# Fitting a minibinder to an archaeal MPN domain

How can a small protein cover a greasy patch while also satisfying the charged and polar groups around it? That is the problem posed by this site on an archaeal MPN domain-containing protein, where aliphatic and aromatic side chains lie beside glutamates, lysines and exposed backbone. Every structure and binding effect described here is computed, not measured.

Target sequence: MHGTSLDDRFCRNRIGLQKIIISESQKKILADHAVNEKPNESCAILFGTIDGQKTKVKEIFLTKNIDESPVNFTISNEQLIKCYKTAEEREMEVVGIFHSHPNSEAYPSDTDKKFMDSNPVVWVIYSGISNDFKAYVLESNILEVLIET

Starting binder, 92 residues: MSRPRRRVRRQFDPFFSEALQQAKKSKDKKRAEKLFKEALKLFDEAIEKPIHHPSTLIFLFSFVFTQNENKSPEDLVEKIKKVLREILEFNR

The predicted pose of the binder on its target:
């Protein structure tokens, strides 16, 4: 009795890695957005569906970083409200957040971690140095999410 | 409060706790607490009708709160109230 229940918990903890599905065309939209906003951080909100540990991006809501900063981003309340209205109208949910690091690696900063802690969605980061994407979620620790195309 | 609304409401308990702590730091504590209570009433109204994905509302609220946490308690609460009024009007 004890062994069966405990074994199932341990097996479940080791079976699945979180993944996010982002198509090649979606990656291009995000990378182009990042390049167009240089030297500033770019940002976007990702709509789609979540099924267990698999997230599928269906639409990208491009946002303007009102900080106009290479190291921080802010999405205006007006953009966030429009994002909510759009998600409700299209019967999708916010499944992730995108931003870019024009001058650093695709890893969350201390400021990013604060937002991740209060926003437990997938965070997709593009690095302008390595020209690659990484994805993360914050649970007890920063955990990498596998990007599948 | 019905069971679905209580589940949505409970997901916001950490944000309400933080907002109340910010209101207690105000120089005009009574005004800040009054504004906080008004925001709570607007929130309860906003979740009265079904929404497709409560997680999206949690995202919106959480992001607004975090982006404005360094502002005065009064300014933070007023921004949250404006967001809630927009949601209320949209949900009608």
């Amino acid at each position: 009795m004890h062994g069966t229940s405990l074994d199932d918990r341990f097996c479940r903890n080791r079976i699945g890695l979180q993944k996010i599905i982002i198509s090649e065309s979606q990656k291009k939209i995000l990378a182009d957005h990042a390049v167009n906003e240089k030297p500033n951080e770019s940002c976007a909100i990702l709509f789609g569906t979540i099924d267990g540990q698999k997230t599928k991006v269906k639409e990208i809501f491009l946002t303007k970083n009102i900080d106009e900063s290479p190291v921080n981003f802010t999405i205006s309340n007006e953009q966030l409200i429009k994002c909510y209205k759009t998600a409700e109208e299209r019967e999708m949910e916010v499944v992730g957040i995108f931003h870019s690091h024009p001058n650093s690696e695709a890893y969350p900063s201390d400021t990013d971690k604060k937002f991740m802690d209060s926003n437990p969605v997938v965070w997709v980061i593009y690095s302008g140095i390595s020209n690659d994407f990484k994805a993360y979620v914050l649970e007890s620790n920063i955990l990498e999410v596998l990007i599948e195309t | 409060m019905s069971r679905p609304r209580r589940r949505v409401r409970r997901q916001f308990d950490p944000f309400f706790s933080e907002a109340l702590q910010q209101a207690k730091k105000s120089k005009d504590k009574k005004r800040a607490e009054k504004l906080f209570k008004e925001a709570l009433k607007l929130f309860d109204e906003a979740i009265e009708k079904p929404i497709h994905h409560p997680s999206t509302l949690i995202f919106l609220f959480s992001f607004v709160f975090t982006q404005n946490e360094n502002k005065s308690p009064e300014d933070l609460v007023e921004k949250i109230k404006k967001v809630l009024r927009e949601i209320l009007e949209f949900n009608r």

The binder's third helix lays F59, L60 and F63 against a hydrophobic surface that includes target L80 and I97. The preceding loop, carrying H52 and H53, meets an acidic edge formed by target E88, E91 and E93, while the fourth helix covers target I81, Y84 and K85. All mutations are in the binder, and each mutant is compared with the parent sequence, meaning the best design so far.

## S62→G and F63→K

Would S62→G with F63→K make the binder better? Probably not; predicted binding is far worse, and the parent sequence stays.

In the parent, binder S62 hydrogen-bonds to target S118 and N119, and F63 nestles among target F73, I75, L80, I97, F115 and W123. The mutant cannot be placed reliably, so its contacts are unknown. Burying a charged lysine in such oily surroundings is a plausible cause, although this mutant cannot separate the two mutations.

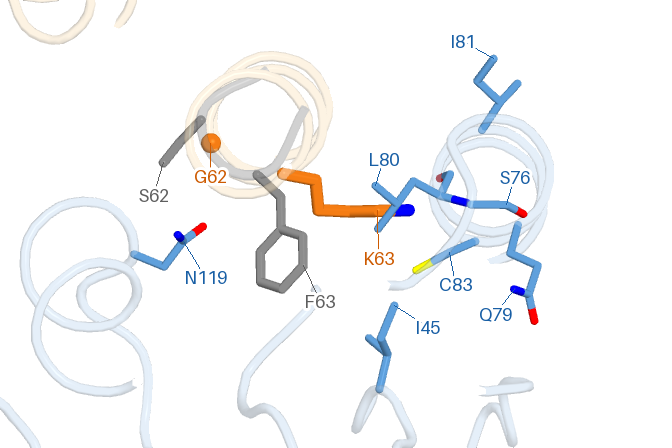
S62→G and F63→K laid onto the earlier design's pose near target I45, L80 and N119, with old side chains gray, new ones orange and target residues blue. Here and below, any dashes link polar atoms that lie close in one sampled model; the text counts only contacts that most of the models share.

## T56→N

How does T56→N change binding to the target? It is predicted to boost binding, and this mutant becomes the parent sequence.

Binder T56, on the third helix, rests on target Y84 and hydrogen-bonds to the backbone of V94. Asparagine keeps these interactions, touches target E93 and also bonds to the backbone of M92. Its amide seems well suited to this exposed stretch of main chain, enough to outweigh small losses elsewhere, such as the bond from binder S62 to target N119.

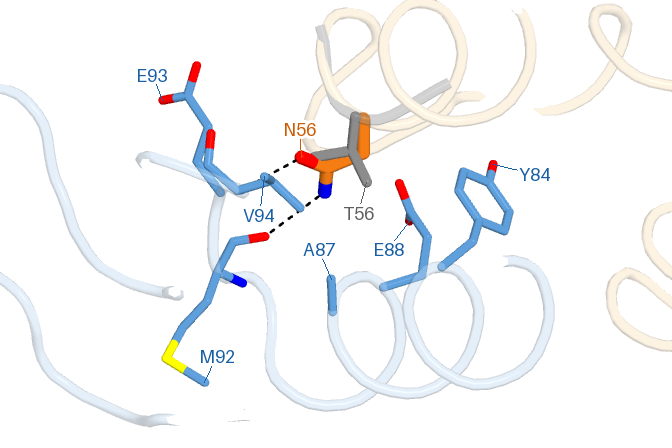
T56→N with target Y84, M92, E93 and V94.

## N56→R

Does N56→R give better affinity than the parent sequence has? No, predicted affinity is poorer, so asparagine stays.

Arginine forms salt bridges with target E88 and E93 and keeps the bond to the M92 backbone, but gives up the one to V94. Binder H52 and H53 also lose their hydrogen bonds to target E88 and E91, respectively. The long side chain probably crowds the neighboring loop, costing more than its solvent-exposed ion pairs repay.

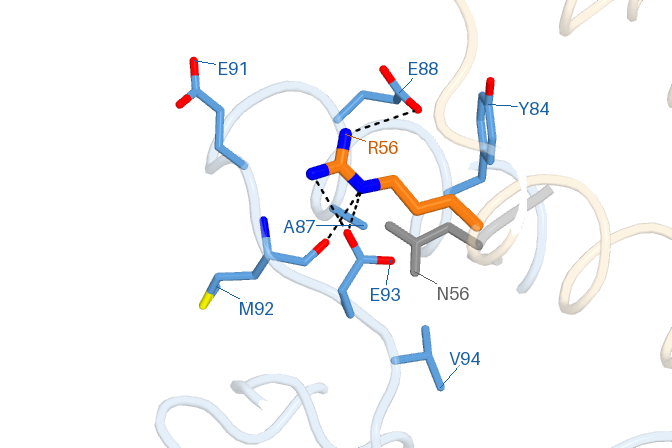
N56→R with target E88, M92, E93 and V94.

## T66→L and N68→L

Would I regret ordering T66→L with N68→L? Probably; modelled binding gets worse, and neither is kept.

Binder T66, late in the third helix, lies against target K114 and F115 and hydrogen-bonds to S118. Leucine touches target F115 and S118 but has no hydroxyl to offer. Binder N68 only grazes target N77, and its replacement finds no lasting partner. The pair apparently trades a polar bond for hydrophobic surface that is poorly used, though either mutation could be responsible.

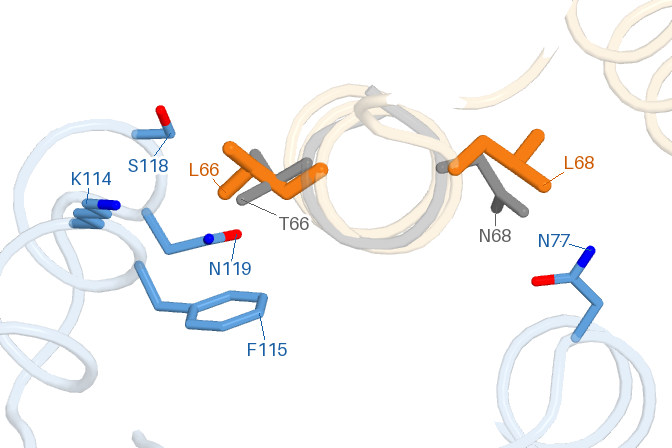
T66→L and N68→L with target N77, K114, F115 and S118.

## N91→H

Does binding rise after N91→H? Yes, it is predicted to rise, and the mutation joins the parent sequence.

Binder N91, at the end of the fourth helix, has no stable contact with the target. Histidine hydrogen-bonds to target Y84 and leans on E88. A polar ring suits this partly exposed rim and likely puts an idle position to work, even though binder F63 loses touch with target I75, and binder V64 with target N77.

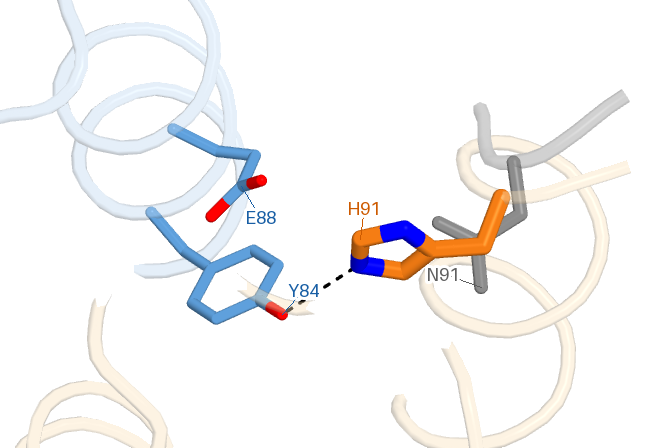
N91→H with target Y84 and E88.

## I58→T

True or false: the I58→T mutant and the parent sequence bind about equally? True, as predicted, and the parent is retained.

Binder I58, on the third helix, just brushes target N119, and threonine just brushes S118. Binder L60 picks up target I81 without evident benefit. With so little surface involved, a polar side chain seems to serve as well as a greasy one.

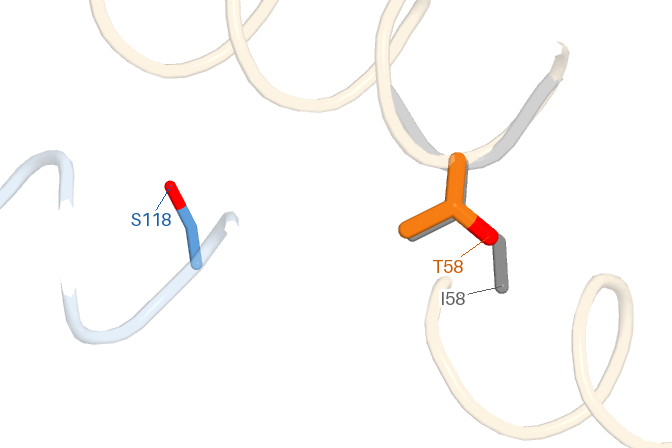
I58→T with target S118.

## L60→V

Would L60→V make the binder better? Probably not; predicted binding looks unchanged, so leucine remains.

Binder L60 spans target L80 and Y84, whereas the shorter valine reaches only Y84. Nearby, binder L57 and F59 shed some packing, while F63 regains target I75 and binder V64 regains target N77. These shifts may cancel, leaving room for a smaller hydrophobic residue here.

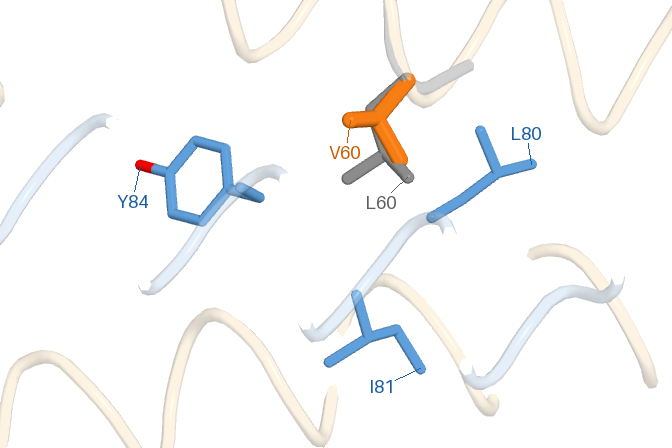
L60→V with target L80, I81 and Y84.

## H53→M and F90→E

What do H53→M and F90→E do to binding? They erode it severely in the prediction, and both are dropped.

Binder H53 bonds to the backbone of target E91 and lies against M92 and E93; methionine offers only a bond from its own backbone to target E88. Binder F90, on the fourth helix, covers target Y84, K85, E88 and E89, while glutamate holds none of them. Binder E86 also loses its salt bridge to target K85, and binder H91 its bond to target Y84. Placing an acid beside target glutamates probably hurts, but the blame cannot be divided.

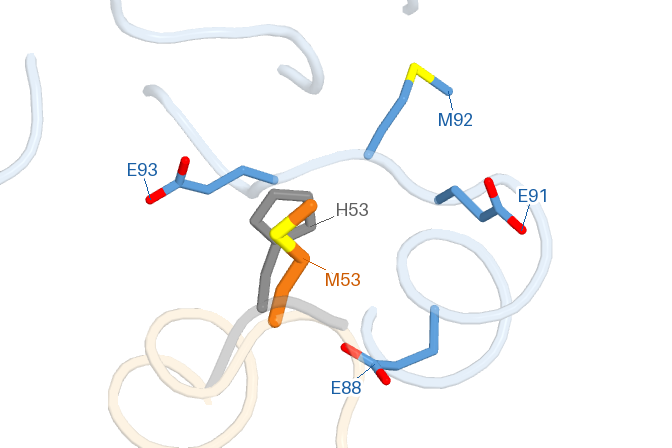
H53→M with target E88, E91, M92 and E93.

## F59→Y and F63→Y

Do F59→Y and F63→Y together improve affinity over the parent sequence? No, computed affinity is poorer, and both phenylalanines stay.

Binder F59 sits among target I45, L80, C83, V94 and I97. Tyrosine keeps only V94 of these and turns toward target N119 and V121. At binder position 63, tyrosine retains target L80, I97 and F115 but loses F73, N119 and W123. Neither hydroxyl finds a hydrogen bond to the target, suggesting that at least one of these pockets accommodates a polar tip poorly.

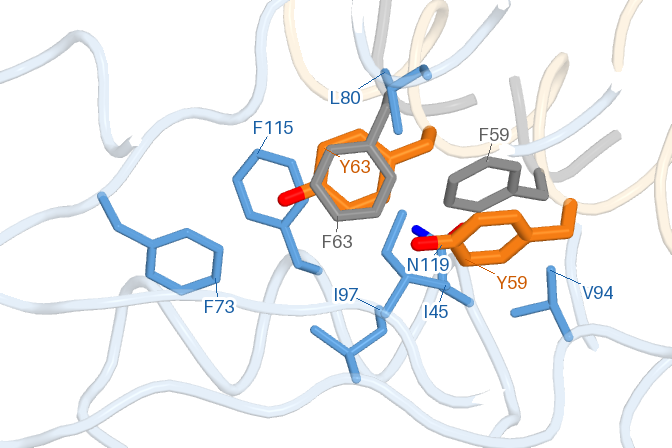
F59→Y and F63→Y with target I45, F73, L80, V94, I97 and F115.

## Q67→R

Is Q67→R something I would regret ordering? Probably; binding is expected to get worse, so glutamine is kept.

Both side chains, near the end of the binder's third helix, lie against target T74 and F115. Glutamine hydrogen-bonds to the backbone of target I75, whereas arginine bonds to that of F73. The neutral amide may be the better geometric match, and arginine brings a charge without gaining a salt bridge.

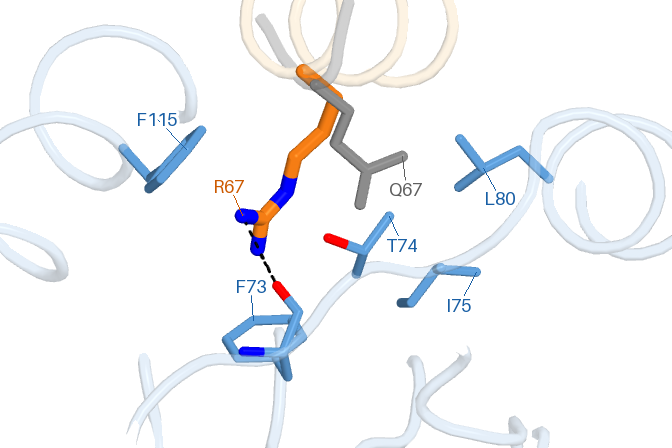
Q67→R with target F73, T74, I75 and F115.

## N56→R alongside H91

Does binding rise after N56→R, now that the binder carries H91? No, predicted binding falls again, and the parent sequence stands.

Arginine once more pairs with target E88 and E93 while forfeiting asparagine's bond to the V94 backbone. Binder H52 lets go of target E88 and E91. The repetition strengthens the inference that arginine here competes with the loop for the same acidic edge.

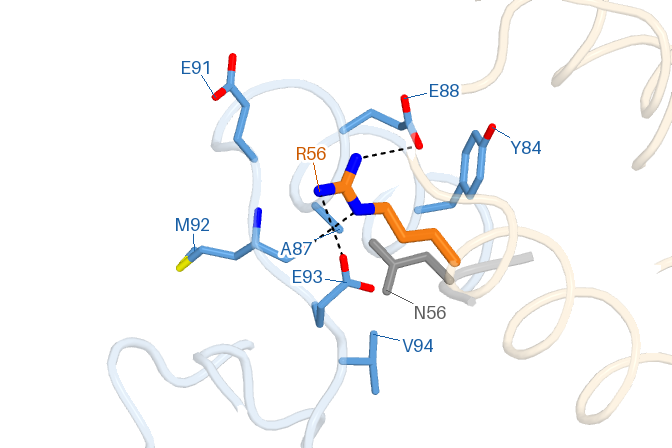
N56→R with target Y84, E88, E91, E93 and V94.

## F90→I

True or false: the F90→I mutant binds about as well as the parent sequence? False; it is predicted to bind worse and is set aside.

Isoleucine still touches target Y84 and K85 but misses E88 and E89, which phenylalanine reaches. As in the mutant carrying F90→E, the salt bridge between binder E86 and target K85 disappears. Hydrophobicity alone seems insufficient: a broad ring probably covers the carbon stems of these charged side chains more effectively.

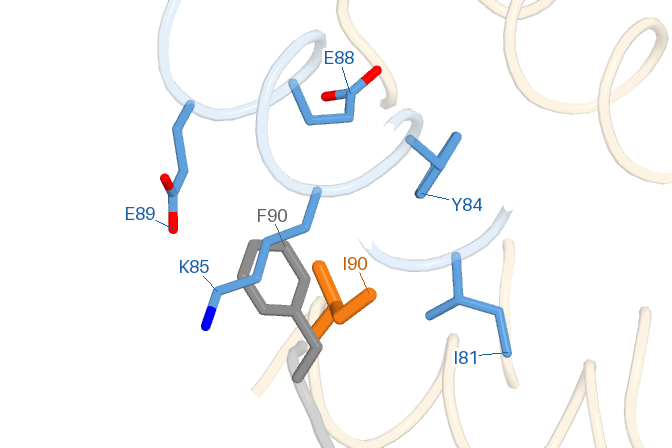
F90→I with target Y84, K85, E88 and E89.

## H53→R and I58→V

Would H53→R with I58→V make the binder better? Probably not; modelled binding looks worse, and neither is carried forward.

Arginine preserves histidine's bond to the backbone of target E91 but loses M92 and forms no salt bridge. Next door, binder H52 loses its hold on target E88 and E91. Valine, like isoleucine, scarcely meets target N119. Since binder position 58 tolerates threonine, the loop mutation is the likelier cause, though it is not tested alone.

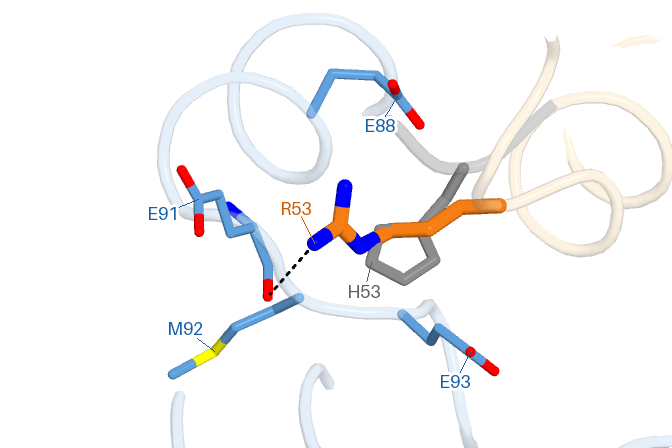
H53→R with target E88, E91, M92 and E93.

## V64→H

How does V64→H affect binding? It is predicted to erode binding, so valine stays.

Binder V64, on the third helix, makes only glancing contact with target N77 and L80. Histidine adds a hydrogen bond to target N77, and neighboring contacts hold, so the contacts do not explain the decline. An extra hydrogen bond is no guarantee of a gain.

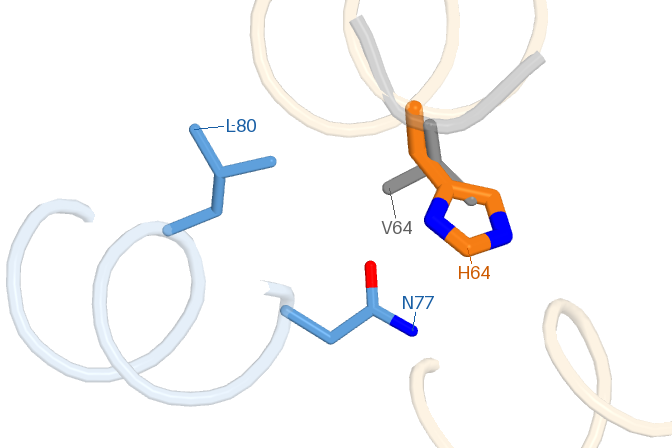
V64→H with target N77 and L80.

## S55→V and V83→F

Do S55→V and V83→F give better affinity than the parent sequence has? No, predicted affinity is about equal, and the parent is kept.

Binder S55, early in the third helix, hydrogen-bonds to target E93, which valine can only lean against. On the fourth helix, binder V83 touches target N77 and I81, while phenylalanine touches L80 and I81. Binder F59 slips from target L80 toward N119 and V121, and binder N56 and L57 leave target Y84. Gains and losses may balance, or both mutations may matter little.

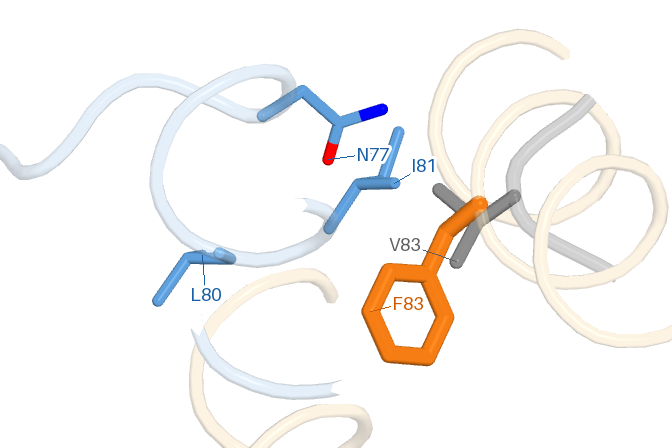
V83→F with target N77, L80 and I81.

## F15→L and S62→G

Would I regret ordering F15→L with S62→G? No, the pair improves predicted binding, and both enter the parent sequence.

Binder F15, on the first helix, rests on target S118, and leucine withdraws from it. Binder S62 bonds to the S118 backbone through its side chain, whereas glycine bonds to S118 through its own backbone. Binder Q11 now bonds to the target's S118 backbone, and the backbone of binder F59 to target N119. Smaller side chains may let this target loop settle closer, though neither mutation earns the credit alone. The result also points to F63→K as the likelier source of trouble in the first mutant.

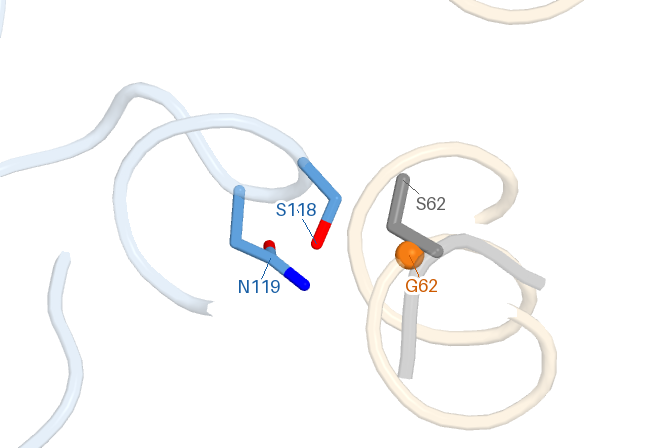
S62→G with target S118 and N119.

## P50→I

Does binding rise after P50→I? No, it falls in the prediction, and proline is retained.

Binder P50 hardly touches target E88, and isoleucine hardly touches target Y84. Yet binder H52, further along the same loop, loses its contacts with target E88 and E91, and a new bond from binder N56 to target E88 does not make up for it. Proline's rigid ring probably helps by shaping the loop.

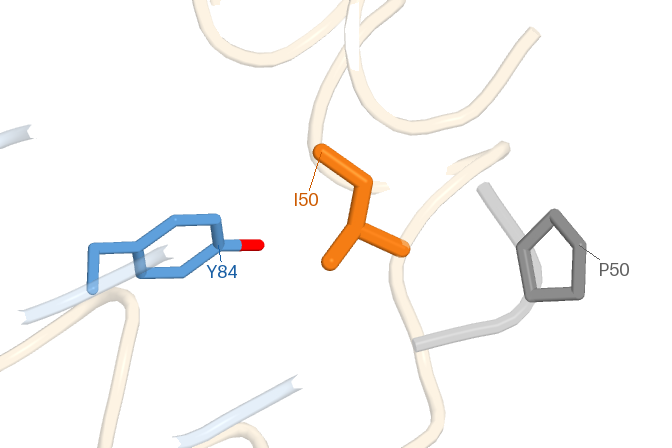
P50→I with target Y84, the old binder laid onto the new pose.

## The resulting design

The best design carries F15→L, T56→N, S62→G and N91→H. It is predicted to bind far better than the starting binder, with a confidently modelled interface.

Final sequence: MSRPRRRVRRQFDPLFSEALQQAKKSKDKKRAEKLFKEALKLFDEAIEKPIHHPSNLIFLFGFVFTQNENKSPEDLVEKIKKVLREILEFHR

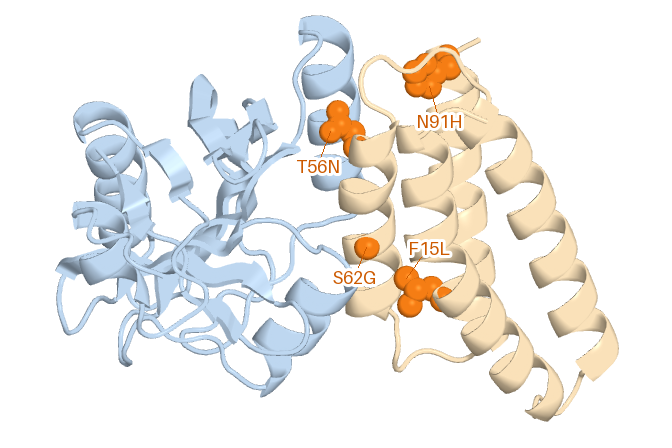
The whole final complex, with the target pale blue, the binder pale orange and side chains that differ from the start as orange spheres.

## What this target wants from a binder

The predictions favor phenylalanines at binder positions 59 and 63, filling the hydrophobic surface around target L80 and I97, and a broad ring at binder position 90, covering target Y84 through E89. Binder position 60 accepts leucine or valine, and position 58 accepts isoleucine or threonine.

Around this core, they favor mostly neutral polar groups of the right reach: binder N56 for the backbone of target M92 and V94, binder Q67 for the backbone of target I75, and binder H91 for target Y84. Near target S118, the preferred combination is binder L15 and G62, with T66 retained.

The predictions argue against charges or hydroxyls in the core, arginine at binder position 56 or 67, and histidine at 64. They also favor leaving binder P50, H52 and H53 in place, since every mutant that loosens the hold of H52 on the target's acidic edge is predicted to bind worse.